# Nanobody changes on the surface of bacterial ribosomal protein uL10

The nanobody covers a patch of the large ribosomal subunit protein uL10 made of helical faces, a short strand and several loops, where charged side chains lie beside exposed nonpolar ones. Every structure and outcome here, and so every statement about binding, is computed rather than measured.

Target sequence: MPTAEKETRVRELTEAIARSKSIVLTNFTGMNVDLVTKMRRRLREAHVEYIVEKNTLTKLALAERGVQDLHPYLEGPTGIALGADEIAGAKVLADFAKEFEKPALKAAYVGGQLYDSDGIKILAQLPPREVLLGQLIGALRSPLQGFVGVLSGSLRQLVGTVDAIAKKKQG

Starting nanobody: QVQLVESGGGLVQPRGSLRLSCAASGFWDSIFMMSWYRQAPGKEREMVSTIRFEDDSTNYSDSVKGRFTISRDNAKNTVYLHMNSLKPEDTAVYYCNALTTYENPWGQGTQVTVSS

Modelled complex:
Amino acid sequence: MPTAEKETRVRELTEAIARSKSIVLTNFTGMNVDLVTKMRRRLREAHVEYIVEKNTLTKLALAERGVQDLHPYLEGPTGIALGADEIAGAKVLADFAKEFEKPALKAAYVGGQLYDSDGIKILAQLPPREVLLGQLIGALRSPLQGFVGVLSGSLRQLVGTVDAIAKKKQG
Amino acid sequence: QVQLVESGGGLVQPRGSLRLSCAASGFWDSIFMMSWYRQAPGKEREMVSTIRFEDDSTNYSDSVKGRFTISRDNAKNTVYLHMNSLKPEDTAVYYCNALTTYENPWGQGTQVTVSS
């Protein structure tokens, strides 16, 4: 049973996850503290919280919110980007990783859908606006739901991302 | 909120040794990585050593590898830098820094001077 401090940290993380519209998991191996500080500043400017926590506590918080699909990605040094919208976390992190070659992007959970590292790159490059909604929404409606590894491998596609953007825009 | 205070600096002869301490107050268990940096007069601050709290893995800059050792003491909420075989080039203000849950605080620094 966790200590009172651990219980508080899990509760705080659970509440942060509940407030978020997107979760992006990063591997910050090889990042020094200066680089993490720069990354945290850019994320804060985009209204993305960046939380570093023990993987065991993160697993508890994600399970509380029904997001167990991310559990396989919680190995090694993991930072958690929690965005107020569906795209900002992925975009800032992908741009940062392109510039500095770190962090590695592990997975994302957006709109009830799991994305692997390739899916995050696609998500980060999508037009943020209504353009995708007007052109694609009717054809890309029914993404498969399933187990993390299999689903993410077969669904590195625009469907879930466009649908999540469409629902946010219409919603 | 984690606050960091460095101590243990001073004047030392070449080839001498010093132990720097970085004491943390606040939530010790919210620290995931601690690092030592140094800044010599007229130079940019540079990384010296890092310890990751999850597995105690360490990293060192090439200029100090084999001479400096980073370690921690959980009972005292303190990270140490054991500096051996000191050289005049090691003269600098030494800072500790931490990666915590929400922020990356810095200490105020402690002066190390190696006489020439």

Numbering is sequential along each chain, not by an antibody scheme. Changes always refer to the binder. Each variant is made from, and compared with, the best design so far, called the template.

## The helix around target V33 and its flanks

S35I, in CDR1, ranks far worse. The serine only grazes target V33, and with isoleucine the model cannot place the binder reliably. A branched, purely nonpolar side chain may fit poorly here, though so light a contact does not explain the size of the drop.

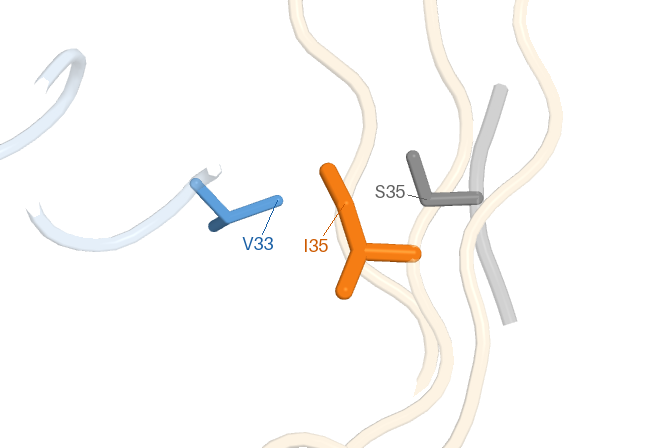
S35I beside target V33, with the old side chain gray, the new one orange and target residues blue. Each close-up shows one of several predicted models, with close polar atoms joined by dashes; the description keeps to bonds found in a majority of the models.

R52F/Y102V/N104V also ranks far worse, leaving the binding mode uncertain. In the template, CDR2's R52 rests against target P77, CDR3's Y102 lies on target I51, and N104 hydrogen-bonds to target T37, R40 and the V33 backbone. Valine cannot make those side-chain bonds, a plausible cost, but the changes are not separated.

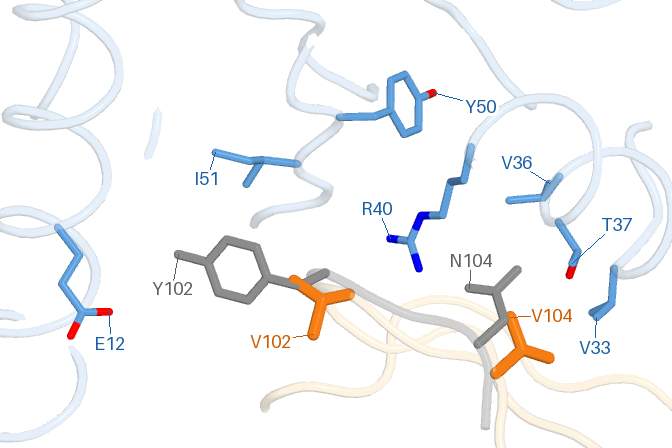
N104V and Y102V with target E12, V33, T37, R40 and I51.

With D29Q/E54K/N104G, the design ranks far worse and has no dependable placement. CDR1's D29 sits near the like charge of target E5, while CDR2's E54 skims target G76 and P77. Any relief from neutralizing D29 may be outweighed by losing the N104 side chain, or by the new lysine.

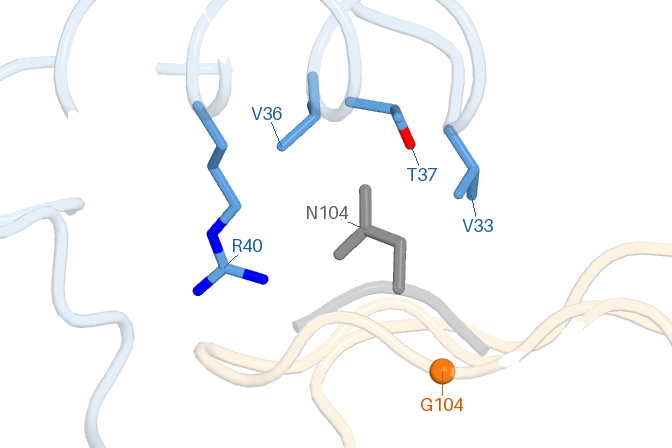
N104G with target V33, V36, T37 and R40.

## Target R9, R40 and the segment around V52

S30D ranks worse. This CDR1 serine hardly reaches target R9, whereas aspartate forms a salt bridge with it, and binder T101 gains a hydrogen bond to the same arginine. The contacts do not explain the decline, though an exposed salt bridge often gains little over contact with water.

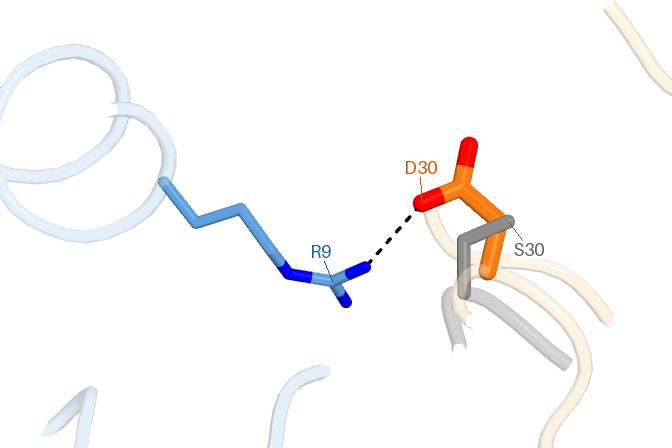
S30D beside target R9.

F27M/T100K/N104W ranks far worse, with no trustworthy complex. CDR1's F27 only brushes target E5, but the T100 backbone and N104 both hydrogen-bond to target R40. Lysine could bring a positive charge near that arginine, and tryptophan could crowd the polar site. Neither is tested alone.

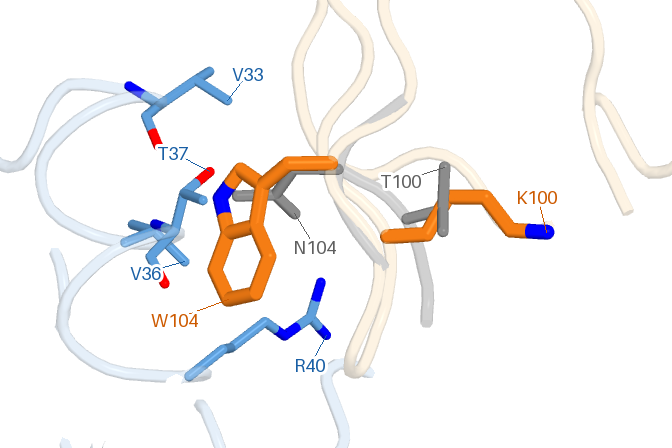
N104W and T100K with target V33, V36, T37 and R40.

Changing CDR1 by F32R gives a design that ranks worse. Phenylalanine lies across target V52, E53 and K54, while arginine meets target L60 in a different binding pose. The ring probably helps position the binder by covering the nonpolar parts of those side chains.

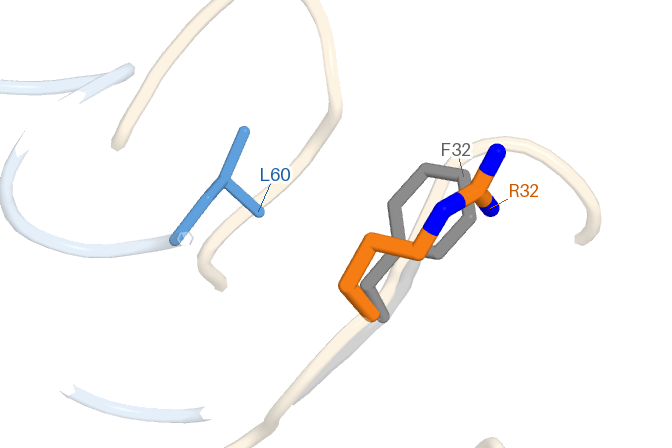
F32R with target L60.

L99K, in CDR3, ranks far worse. Leucine nestles against target F28 and V36, and with lysine no clear pose emerges. Burying a charge against these nonpolar residues is a likely penalty.

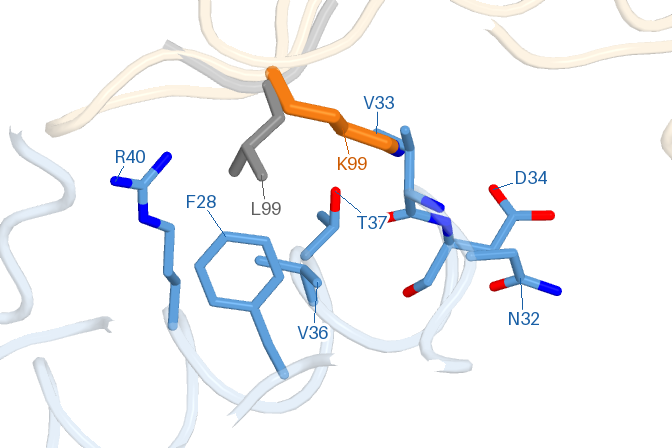
L99K with target F28, V33, V36 and R40.

T101F likewise ranks far worse and leaves the docking unresolved. The threonine's backbone hydrogen-bonds to target R40 and V52, and its hydroxyl also bonds to the V52 backbone. Phenylalanine lacks the hydroxyl, and its bulk may prevent the close approach that backbone pairing needs.

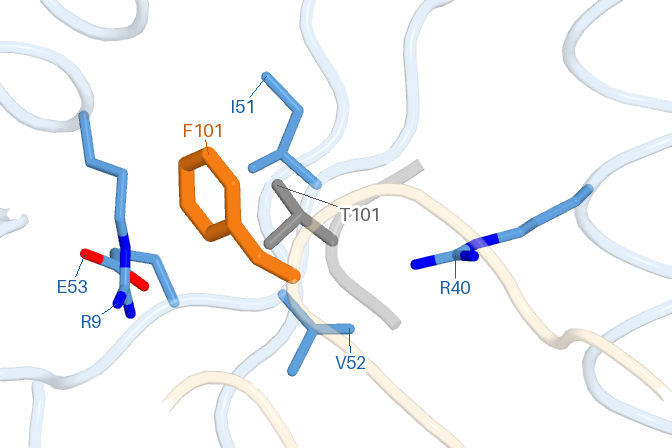
T101F with target R9, R40, I51, V52 and E53.

## The surface around target F28 and P77

D29P/M34V/E54Y ranks better and becomes the template. Tyrosine lies against target F28 and P77, where glutamate made only glancing contact. Proline removes the negative charge near target E5, gives up a backbone hydrogen bond to target R9, and lightly touches target M1 and K54. Binder residue 34 has no lasting contact before or after.

Elsewhere, binder F27 gains contact with target M1 and R9, and binder M33 with target F28, while binder F32 leaves target K54 and binder R52 leaves target P77. Better nonpolar coverage and less repulsion could both contribute, but no single change can take the credit.

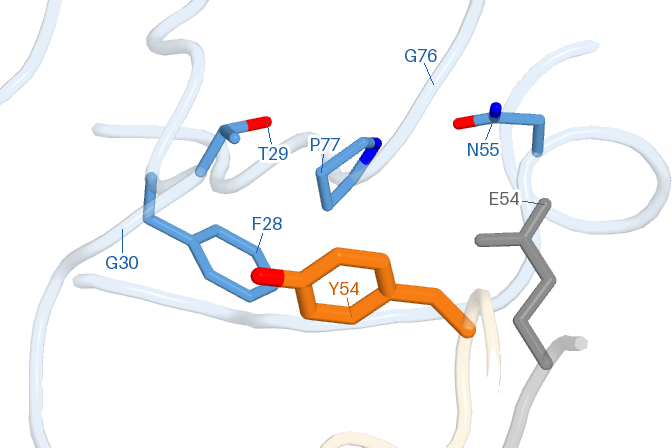
E54Y with target F28, T29, G76 and P77.

On this new template, L99F ranks worse. Phenylalanine keeps leucine's contacts with target F28 and V36 and also reaches target R40 and V52. Touching more residues need not mean a better fit, and the ring may be too large or rigid for this space.

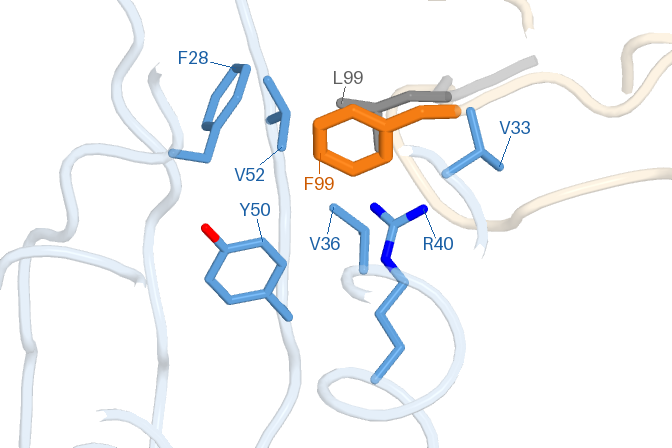
L99F with target F28, V36, R40 and V52.

F27L/M33W/Y102E ranks far worse, and the binder's position becomes uncertain. Binder F27 covers target M1, E5 and R9, and binder M33 fits against target F28, M31, N32 and V33. Binder Y102 lies on target I51 and hydrogen-bonds to target E12. Tryptophan may crowd the methionine's site, and glutamate may repel E12, but their shares are unknown.

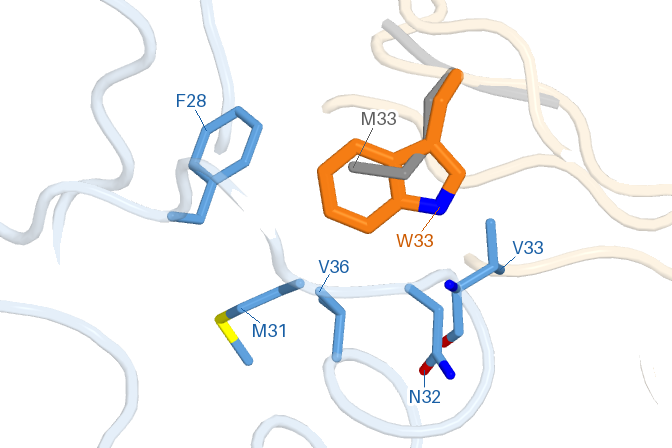
M33W with target F28, M31, N32 and V33.

## The target's contacts with CDR1 and CDR3

The combination S30D/S35N/T101P ranks worse. Aspartate again forms a salt bridge with target R9, and asparagine keeps serine's contact with target V33. Proline preserves the backbone bonds to target R40 and V52 but loses threonine's side-chain bond to V52 and its contacts with R9.

Binder F27 also leaves target R9 and binder Y102 loses its bond to target E12, although binder F32 and L99 gain contact with target K54 and V52 respectively. Since S30D ranked worse alone on the earlier template, proline cannot simply be blamed.

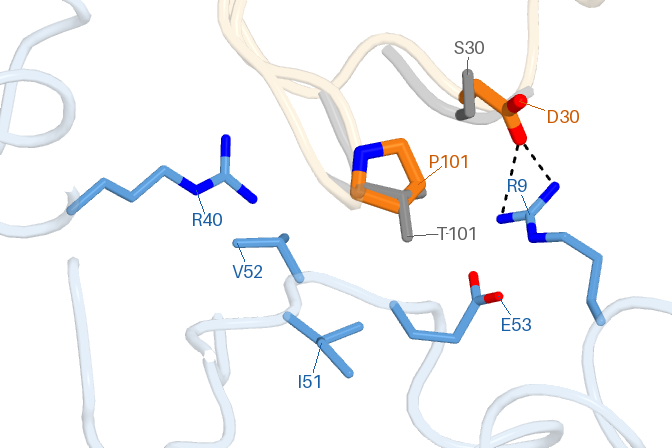
T101P and S30D with target R9, R40 and V52.

F32Q/Y102E/N104Q ranks far worse, without a credible docked arrangement. It removes the rings that cover target V52, E53 and I51, and lengthens the amide that bonds to target V33, T37 and R40. Glutamine retains asparagine's chemistry but may overshoot those partners. Any of the changes could be responsible.

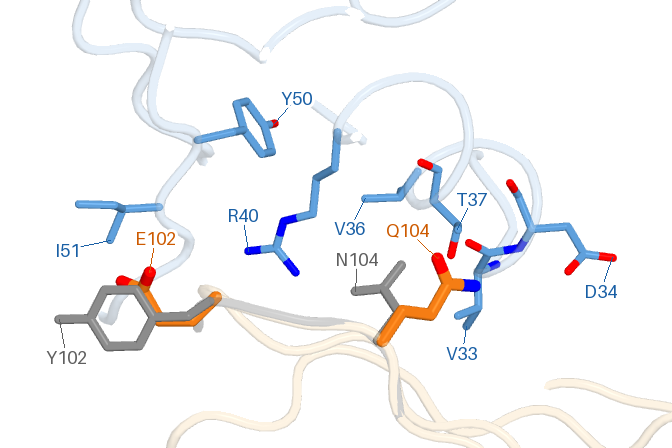
N104Q and Y102E with target V33, T37, R40 and I51.

L99Y ranks far worse. The pose shifts, tyrosine keeps no consistent contact in place of leucine's with target F28 and V36, and binder M33 loses target F28, M31 and N32. Together with the lysine and phenylalanine variants, this suggests a snug site that dislikes both polarity and extra bulk.

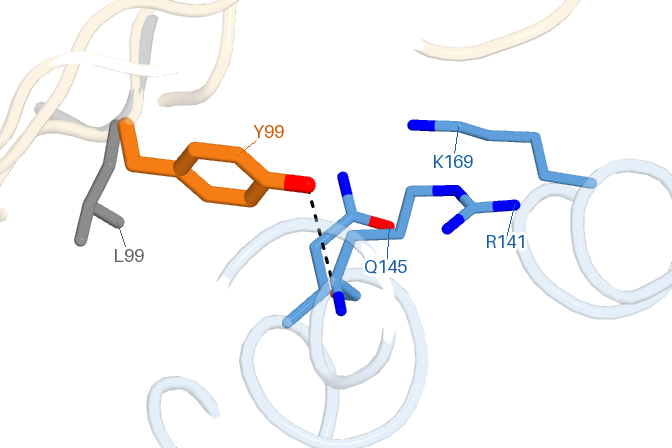
L99Y with target R141, Q145 and K169.

## The target loop from F28 to N32

R52L ranks far better and is carried forward as the template. Arginine now only skims target G30 and M31, whereas leucine settles against target F28, T29 and P77. Binder Y54 gives up target F28, but binder F32 regains target K54. New hydrogen bonds join binder S35 to the target V33 backbone and framework Y37 to target N32. A compact nonpolar side chain appears to suit this patch and may let its neighbors seat more closely.

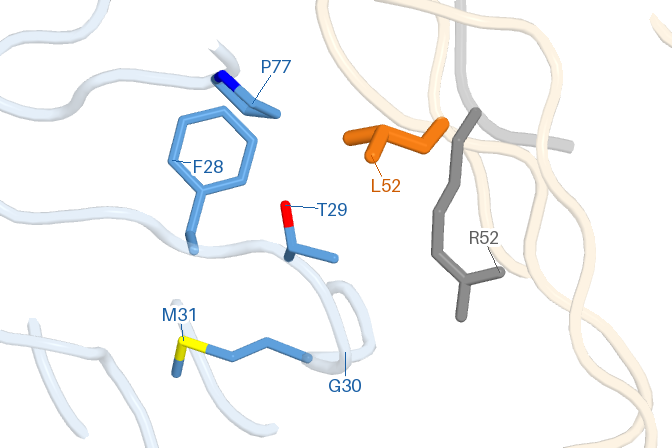
R52L with target F28, T29, G30, M31 and P77.

S35Y ranks about the same, so the template keeps serine. Tyrosine trades serine's bond to the target V33 backbone for one to the target M31 backbone, and contacts target N32 as well as V33. Binder Y37 and W106 gain contact with target V33, and the Y102 backbone bonds to target R40. Meanwhile binder F27 loses target M1, and binder M33 loses target M31 and N32, so gains and losses may cancel. Size alone is therefore unlikely to explain the isoleucine result, although the templates differ.

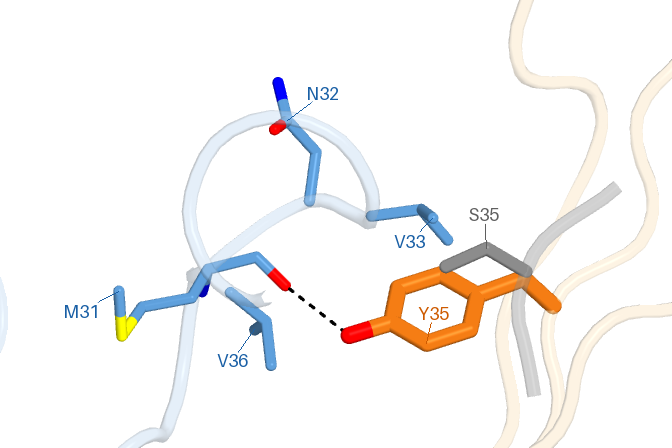
S35Y with target M31, N32, V33 and V36.

## What the uL10 surface asks of a binder

The best design carries D29P/M34V/R52L/E54Y. It ranks far better than the start, and its interface is predicted with confidence.

Final nanobody: QVQLVESGGGLVQPRGSLRLSCAASGFWPSIFMVSWYRQAPGKEREMVSTILFYDDSTNYSDSVKGRFTISRDNAKNTVYLHMNSLKPEDTAVYYCNALTTYENPWGQGTQVTVSS

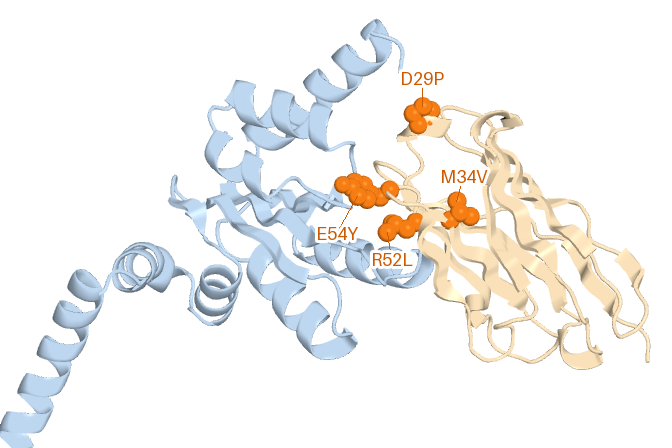
The whole final complex, with the target pale blue, the binder pale orange and side chains that differ from the start as orange spheres.

The predictions favor closely fitted nonpolar side chains around target F28, V36 and P77. Leucine at binder positions 52 and 99 has the clearest support. Binder M33 and Y54 extend that coverage, though neither is tested alone, and binder F32 supplies a ring across target V52 to K54.

Beside this patch, the models favor small polar residues with well-placed hydrogen bonds: binder T101 against the target V52 backbone, and binder N104 against target V33, T37 and R40. Every variant replacing N104 ranks far worse, but each includes other changes, as does every variant replacing Y102, the ring on target I51. Binder position 35 accepts serine or tyrosine, both able to bond to the target backbone.

The changes to avoid are lysine or an aromatic ring at binder position 99, arginine at 32 or 52, isoleucine at 35, phenylalanine at 101 and aspartate at 30. On this surface, an added salt bridge or a wider spread of contacts does not by itself improve predicted binding.